User: The target is an ACT domain-containing protein from Cryobacterium arcticum: MSGAFRDLSVLLADRPGSLAEFGRILGGAGVSLEGGGVFTHEGVAIAHFLVDHAERGRAALEAHGIGPVTISDVVTLRLDQDLPGQLGAFSQTVADAGISIRVQYSDHDHRLVLVVDPDRQAECLRIAAEWDAAREARHA

The starting minibinder is: SLSGSGGILTREEWFDPDATEDEYFEKADDAINEFVEEYVEENGTDDEELLRNIRVQFLNKFIKWYDNGEPKLPEDEAEFKADIEV

Where do they meet?

Model: Two binder helices lie against a mostly helical site. The first faces the target's charged and polar R6, H53, E55, R56, R58 and E62. The second covers target A29, A59, A60, A63 and H64, near G65. All structures and outcomes here are computed, with no experimental check.

User: Binder D22 forms a salt bridge with target R6 and lies against target E55, hydrogen bonding to its backbone. How does D22N alter recognition?

Model: Predicted recognition worsens sharply, and no reliable complex emerges. Asparagine keeps the shape but lacks the charge, so the pairing with target R6 probably matters.

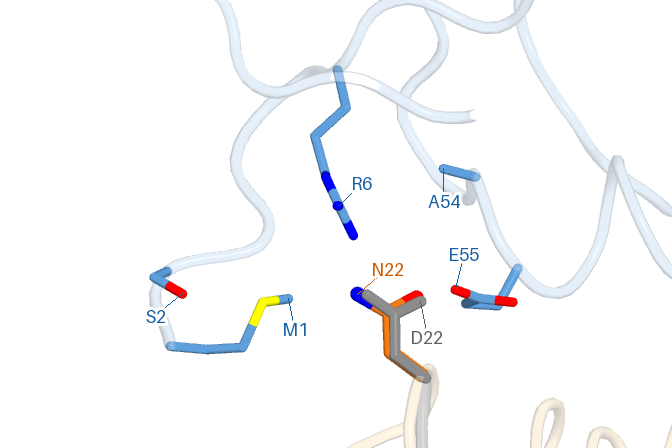
D22N near target R6 and E55, with the old side chain gray, the new one orange and target residues blue. These views use one predicted model apiece and draw its polar contacts as dashes; the text counts only contacts that most of the models share.

User: Binder F25 rests against target E55 and R56. Is F25P an upgrade?

Model: No, it's a large predicted downgrade, with no dependable binding position. Proline removes the broad ring and tends to disrupt helices, and either could be responsible.

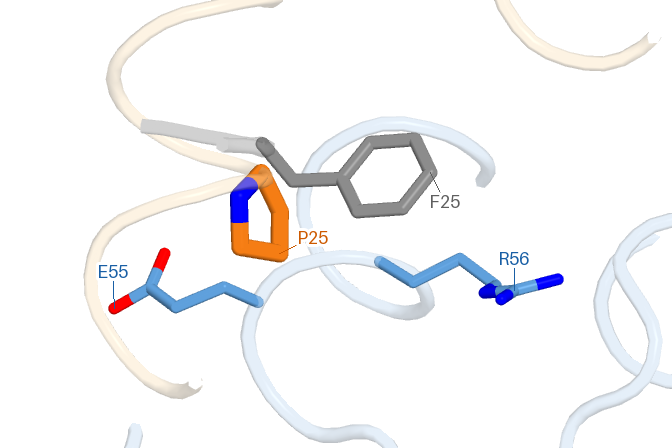
F25P overlaid on the earlier pose, beside target E55 and R56.

User: Binder D29 sits near target E62, another negative charge. What's the binding outcome of D29R?

Model: A large predicted improvement, making this the best design so far. The arginine forms a salt bridge with target E62 and leans on target R58, despite their shared charge. Binder R55 gains a hydrogen bond to the backbone of target A63, while binder V56 loses touch with that alanine. Turning repulsion into attraction likely explains the gain.

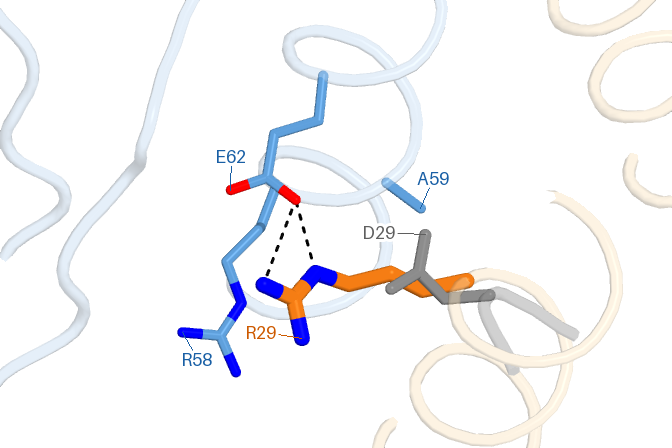
D29R beside target R58, A59 and E62.

User: Binder V56 touches target H64, and binder L59 covers target A59, A60 and A63. How does recognition change with V56A and L59H, plus F25L and R29A?

Model: It is predicted to worsen greatly, leaving the binder's placement uncertain. The candidate gives up the salt bridge to target E62 and puts a polar ring against alanines, but no single mutation can be blamed.

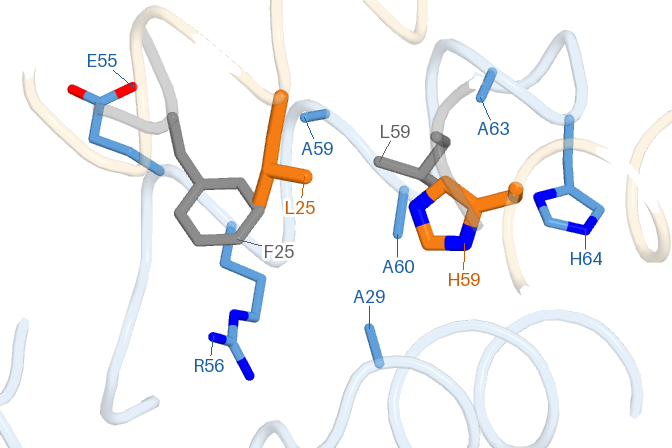
L59H and F25L near target E55, R56, A59, A60 and A63.

User: Binder E21 hydrogen bonds to target H53 and pairs with target R56. Binder R52 touches target H64 and bonds to its backbone. Is E21L, F25W, R29K and R52Y an upgrade?

Model: No, it's a steep downgrade in the predictions, without a credible complex. Leucine cannot make the glutamate's polar contacts, and the larger rings may fit poorly.

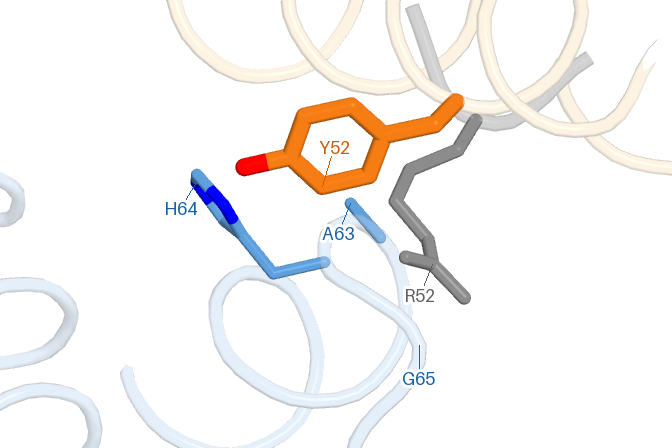
R52Y overlaid on the earlier pose, near target A63, H64 and G65.

User: Binder E26 lies against the like-charged target E55, and binder I63 touches target A29. What's the outcome of E26D and I63V, with D22E and R29Q?

Model: A large reduction in predicted binding, with no clear docking position. Three mutations are conservative, but R29Q removes the charge facing target E62, which may contribute.

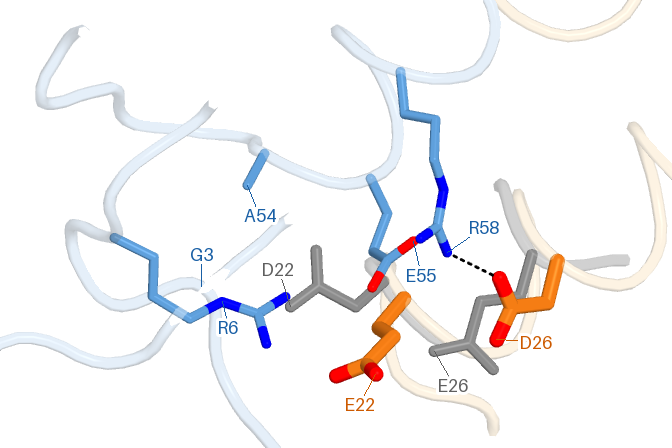
D22E and E26D near target R6, E55 and R58.

User: How does L59I, over target A59, A60 and A63, alter recognition?

Model: Predicted recognition is essentially unchanged. Isoleucine covers the same alanines, suggesting that either nonpolar shape suits them. The best design so far keeps leucine.

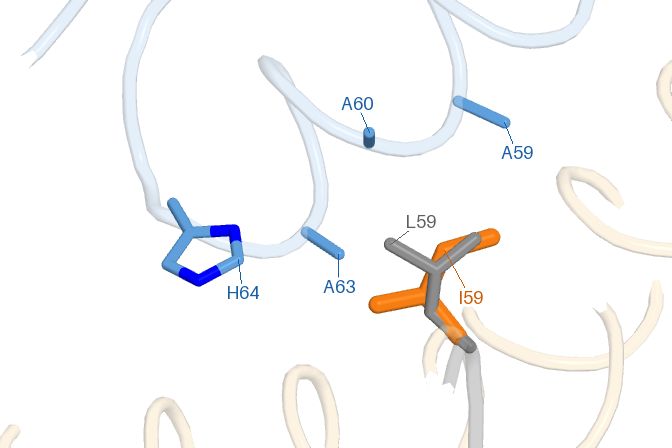
L59I beside target A59, A60, A63 and H64.

User: Binder R55 touches target A63 and bonds to its backbone. Is R55L, with E21D, F25K and V56Q, an upgrade?

Model: No, it's a major predicted downgrade, and the complex is unresolved. Leucine cannot donate that side-chain hydrogen bond, and lysine brings positive charge near target R56. Both are plausible causes.

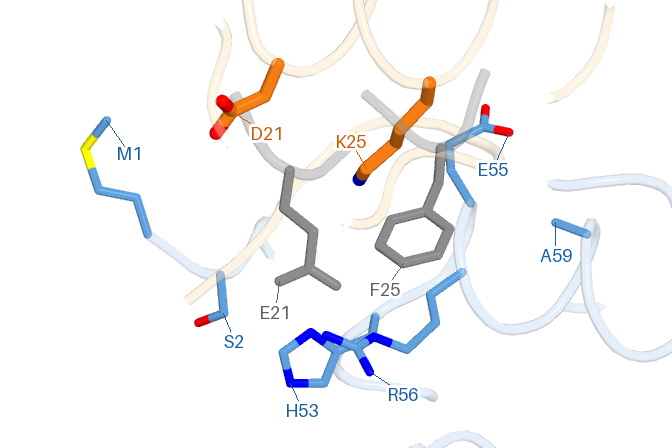
F25K and E21D overlaid on the earlier pose, near target H53, E55 and R56.

User: Binder W14, on a strand, has no lasting target contact. What does W14D do to binding?

Model: No meaningful shift is predicted. Aspartate also stays clear of the target, and the mutation isn't kept.

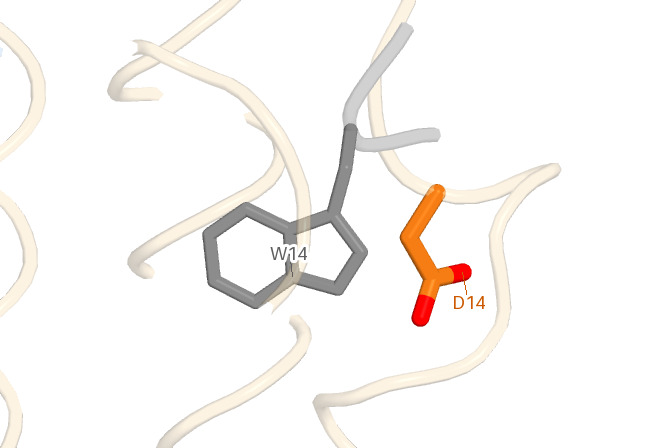
W14D, with no target residue close enough to draw.

User: Binder E21, F25, E26 and R29 line the target's charged face. How do E21V, F25H, E26Q and R29E alter recognition?

Model: Modelled recognition falls sharply, with no trustworthy arrangement. The pairing with target R56 is removed and a negative charge again faces target E62, either of which could hurt.

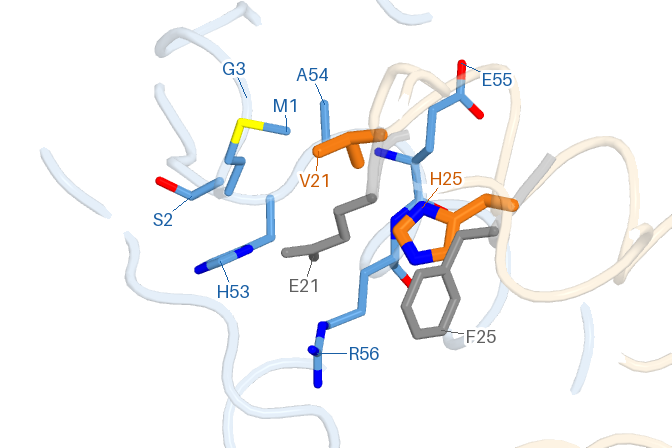
E21V and F25H overlaid on the earlier pose, near target H53, E55 and R56.

User: Binder P74 sits in a loop without steady target contact. Is P74A an upgrade?

Model: Yes, it's a predicted upgrade and becomes the best design so far. Alanine makes no steady contact either, so the contacts don't explain the gain.

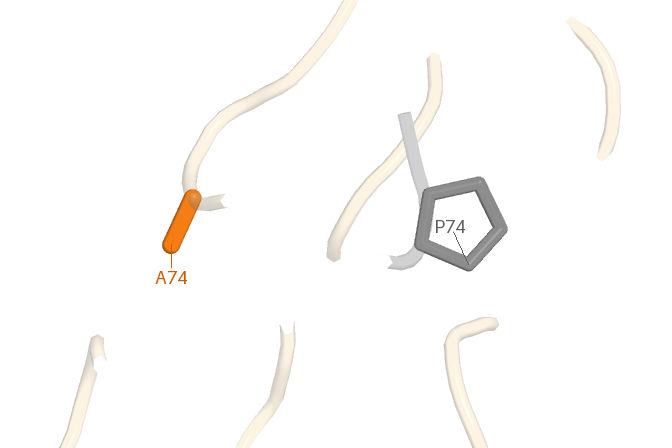
P74A, with no target residue near enough to show.

User: What's the outcome of R55Y, replacing the binder arginine that bonds to target A63?

Model: A large predicted reduction, leaving no convincing complex. A rigid ring probably cannot reach the target backbone as the long, flexible arginine does.

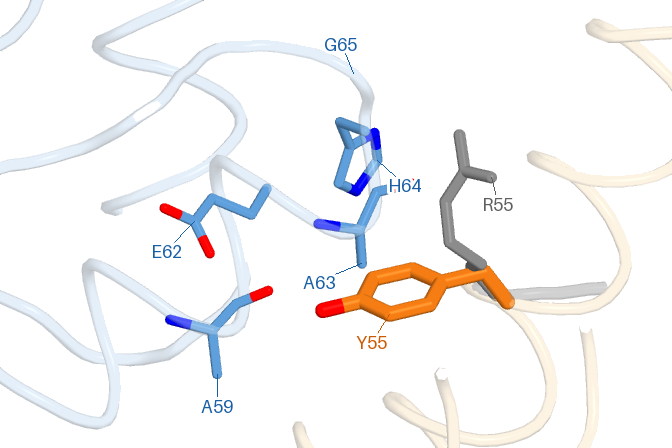
R55Y overlaid on the earlier pose, near target E62, A63 and H64.

User: Binder E26 still lies against target E55. How does E26R alter recognition?

Model: Predicted recognition stays about the same, so it isn't adopted. The arginine forms a salt bridge with target E55, but binder R55 loses its hydrogen bond to target A63, perhaps offsetting the benefit.

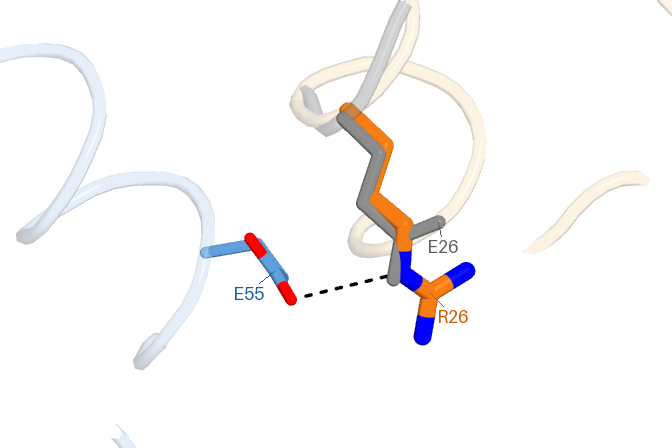
E26R beside target E55.

User: Binder Y66 only grazes target R56. Is Y66R, with E21P, D22N and F25M, an upgrade?

Model: No, it's a severe predicted downgrade, with no settled binding position. D22N was already damaging alone, so this says little about the others.

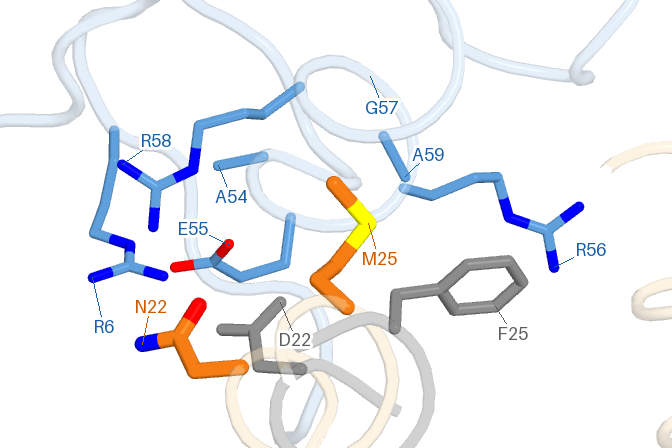
F25M and D22N overlaid on the earlier pose, near target R6, E55 and R56.

User: Binder V36, E79 and D83 make no steady target contacts. What's the outcome of V36A, E79Y and D83E, with E26R opposite target E55?

Model: A predicted improvement, and all four enter the best design so far. Binder R26 pairs with target E55, binder R55 keeps its hydrogen bond this time, and binder R29 also touches target A59. The other three positions remain out of steady contact. Since E26R alone was neutral earlier, the credit belongs to the combination.

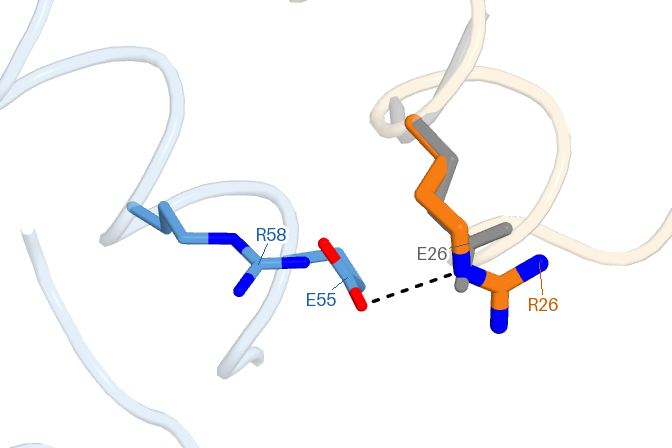
E26R near target E55 and R58.

User: Binder E21 and D22 pair with target arginines, while F25 and L59 supply nonpolar contact. How do E21R, D22E, F25A and L59S alter recognition?

Model: Computed recognition worsens greatly, and no firm placement remains. Likely contributors are a positive charge facing target R56 and the loss of two substantial nonpolar side chains.

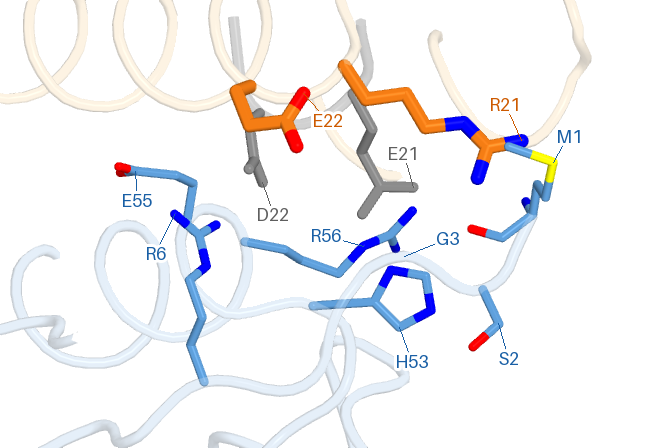
E21R and D22E overlaid on the earlier pose, near target R6, H53 and R56.

User: Binder E21, R26 and R29 pair with target R56, E55 and E62, and L59 covers the alanines. Is E21D, R26A, R29K and L59F an upgrade?

Model: No, it's a predicted downgrade, though a complex still forms. All three salt bridges disappear. Binder D21 keeps the hydrogen bond to target H53, A26 hardly reaches target E55, and K29 stays against target R58 and A59. Binder F59 adds contact with target A29, and binder I63 with target R56. The extra packing apparently cannot replace the charge pairs.

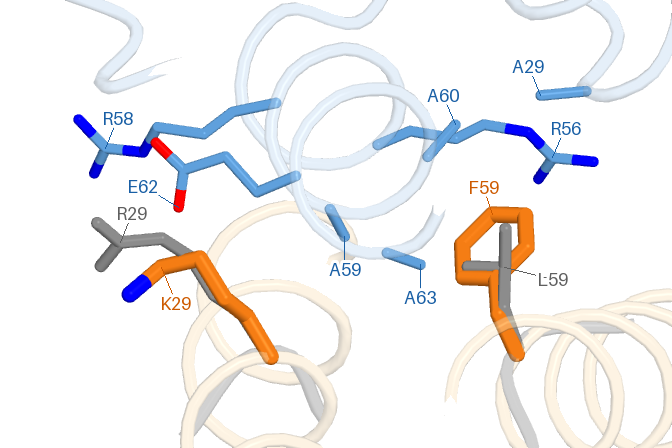
L59F and R29K near target A29, R58, A59 and E62.

User: Which design is best overall?

Model: The one carrying E26R, D29R, V36A, P74A, E79Y and D83E. Its interface is confidently modelled, and it is predicted to bind far better than the start: SLSGSGGILTREEWFDPDATEDEYFRKARDAINEFAEEYVEENGTDDEELLRNIRVQFLNKFIKWYDNGEPKLAEDEAYFKAEIEV

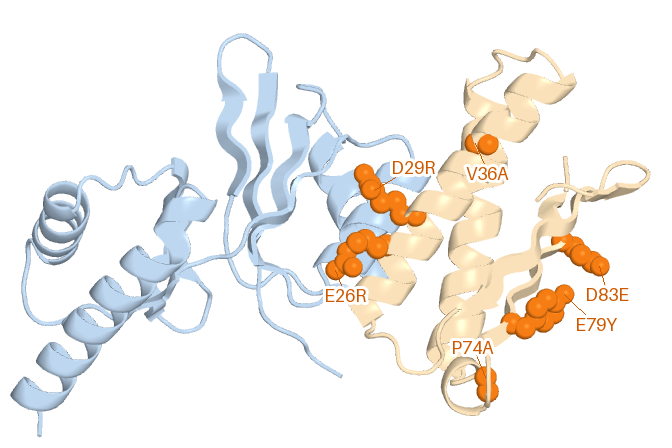
The final complex, with the target pale blue, the binder pale orange and side chains changed from the start as orange spheres.

User: What does this target want from a binder?

Model: The predictions favor matched charges beside a nonpolar patch. The clearest evidence supports binder D22 facing target R6, binder R29 facing target E62, and binder R55 reaching the backbone of target A63. Binder E21 and D67 pair with target R56, though neither is tested alone, and binder R26 complements target E55 without a clear benefit by itself.

For packing, they favor keeping binder F25 against target E55 and R56, and leucine or isoleucine at binder position 59 over the alanines. Binder R52 and V56 against target H64, and binder I63 against target A29, complete the interface.

Avoid neutralizing binder D22, an acid at binder position 29, proline at 25 and tyrosine at 55. Be wary of replacing several contact residues together, since every such candidate is predicted to bind worse.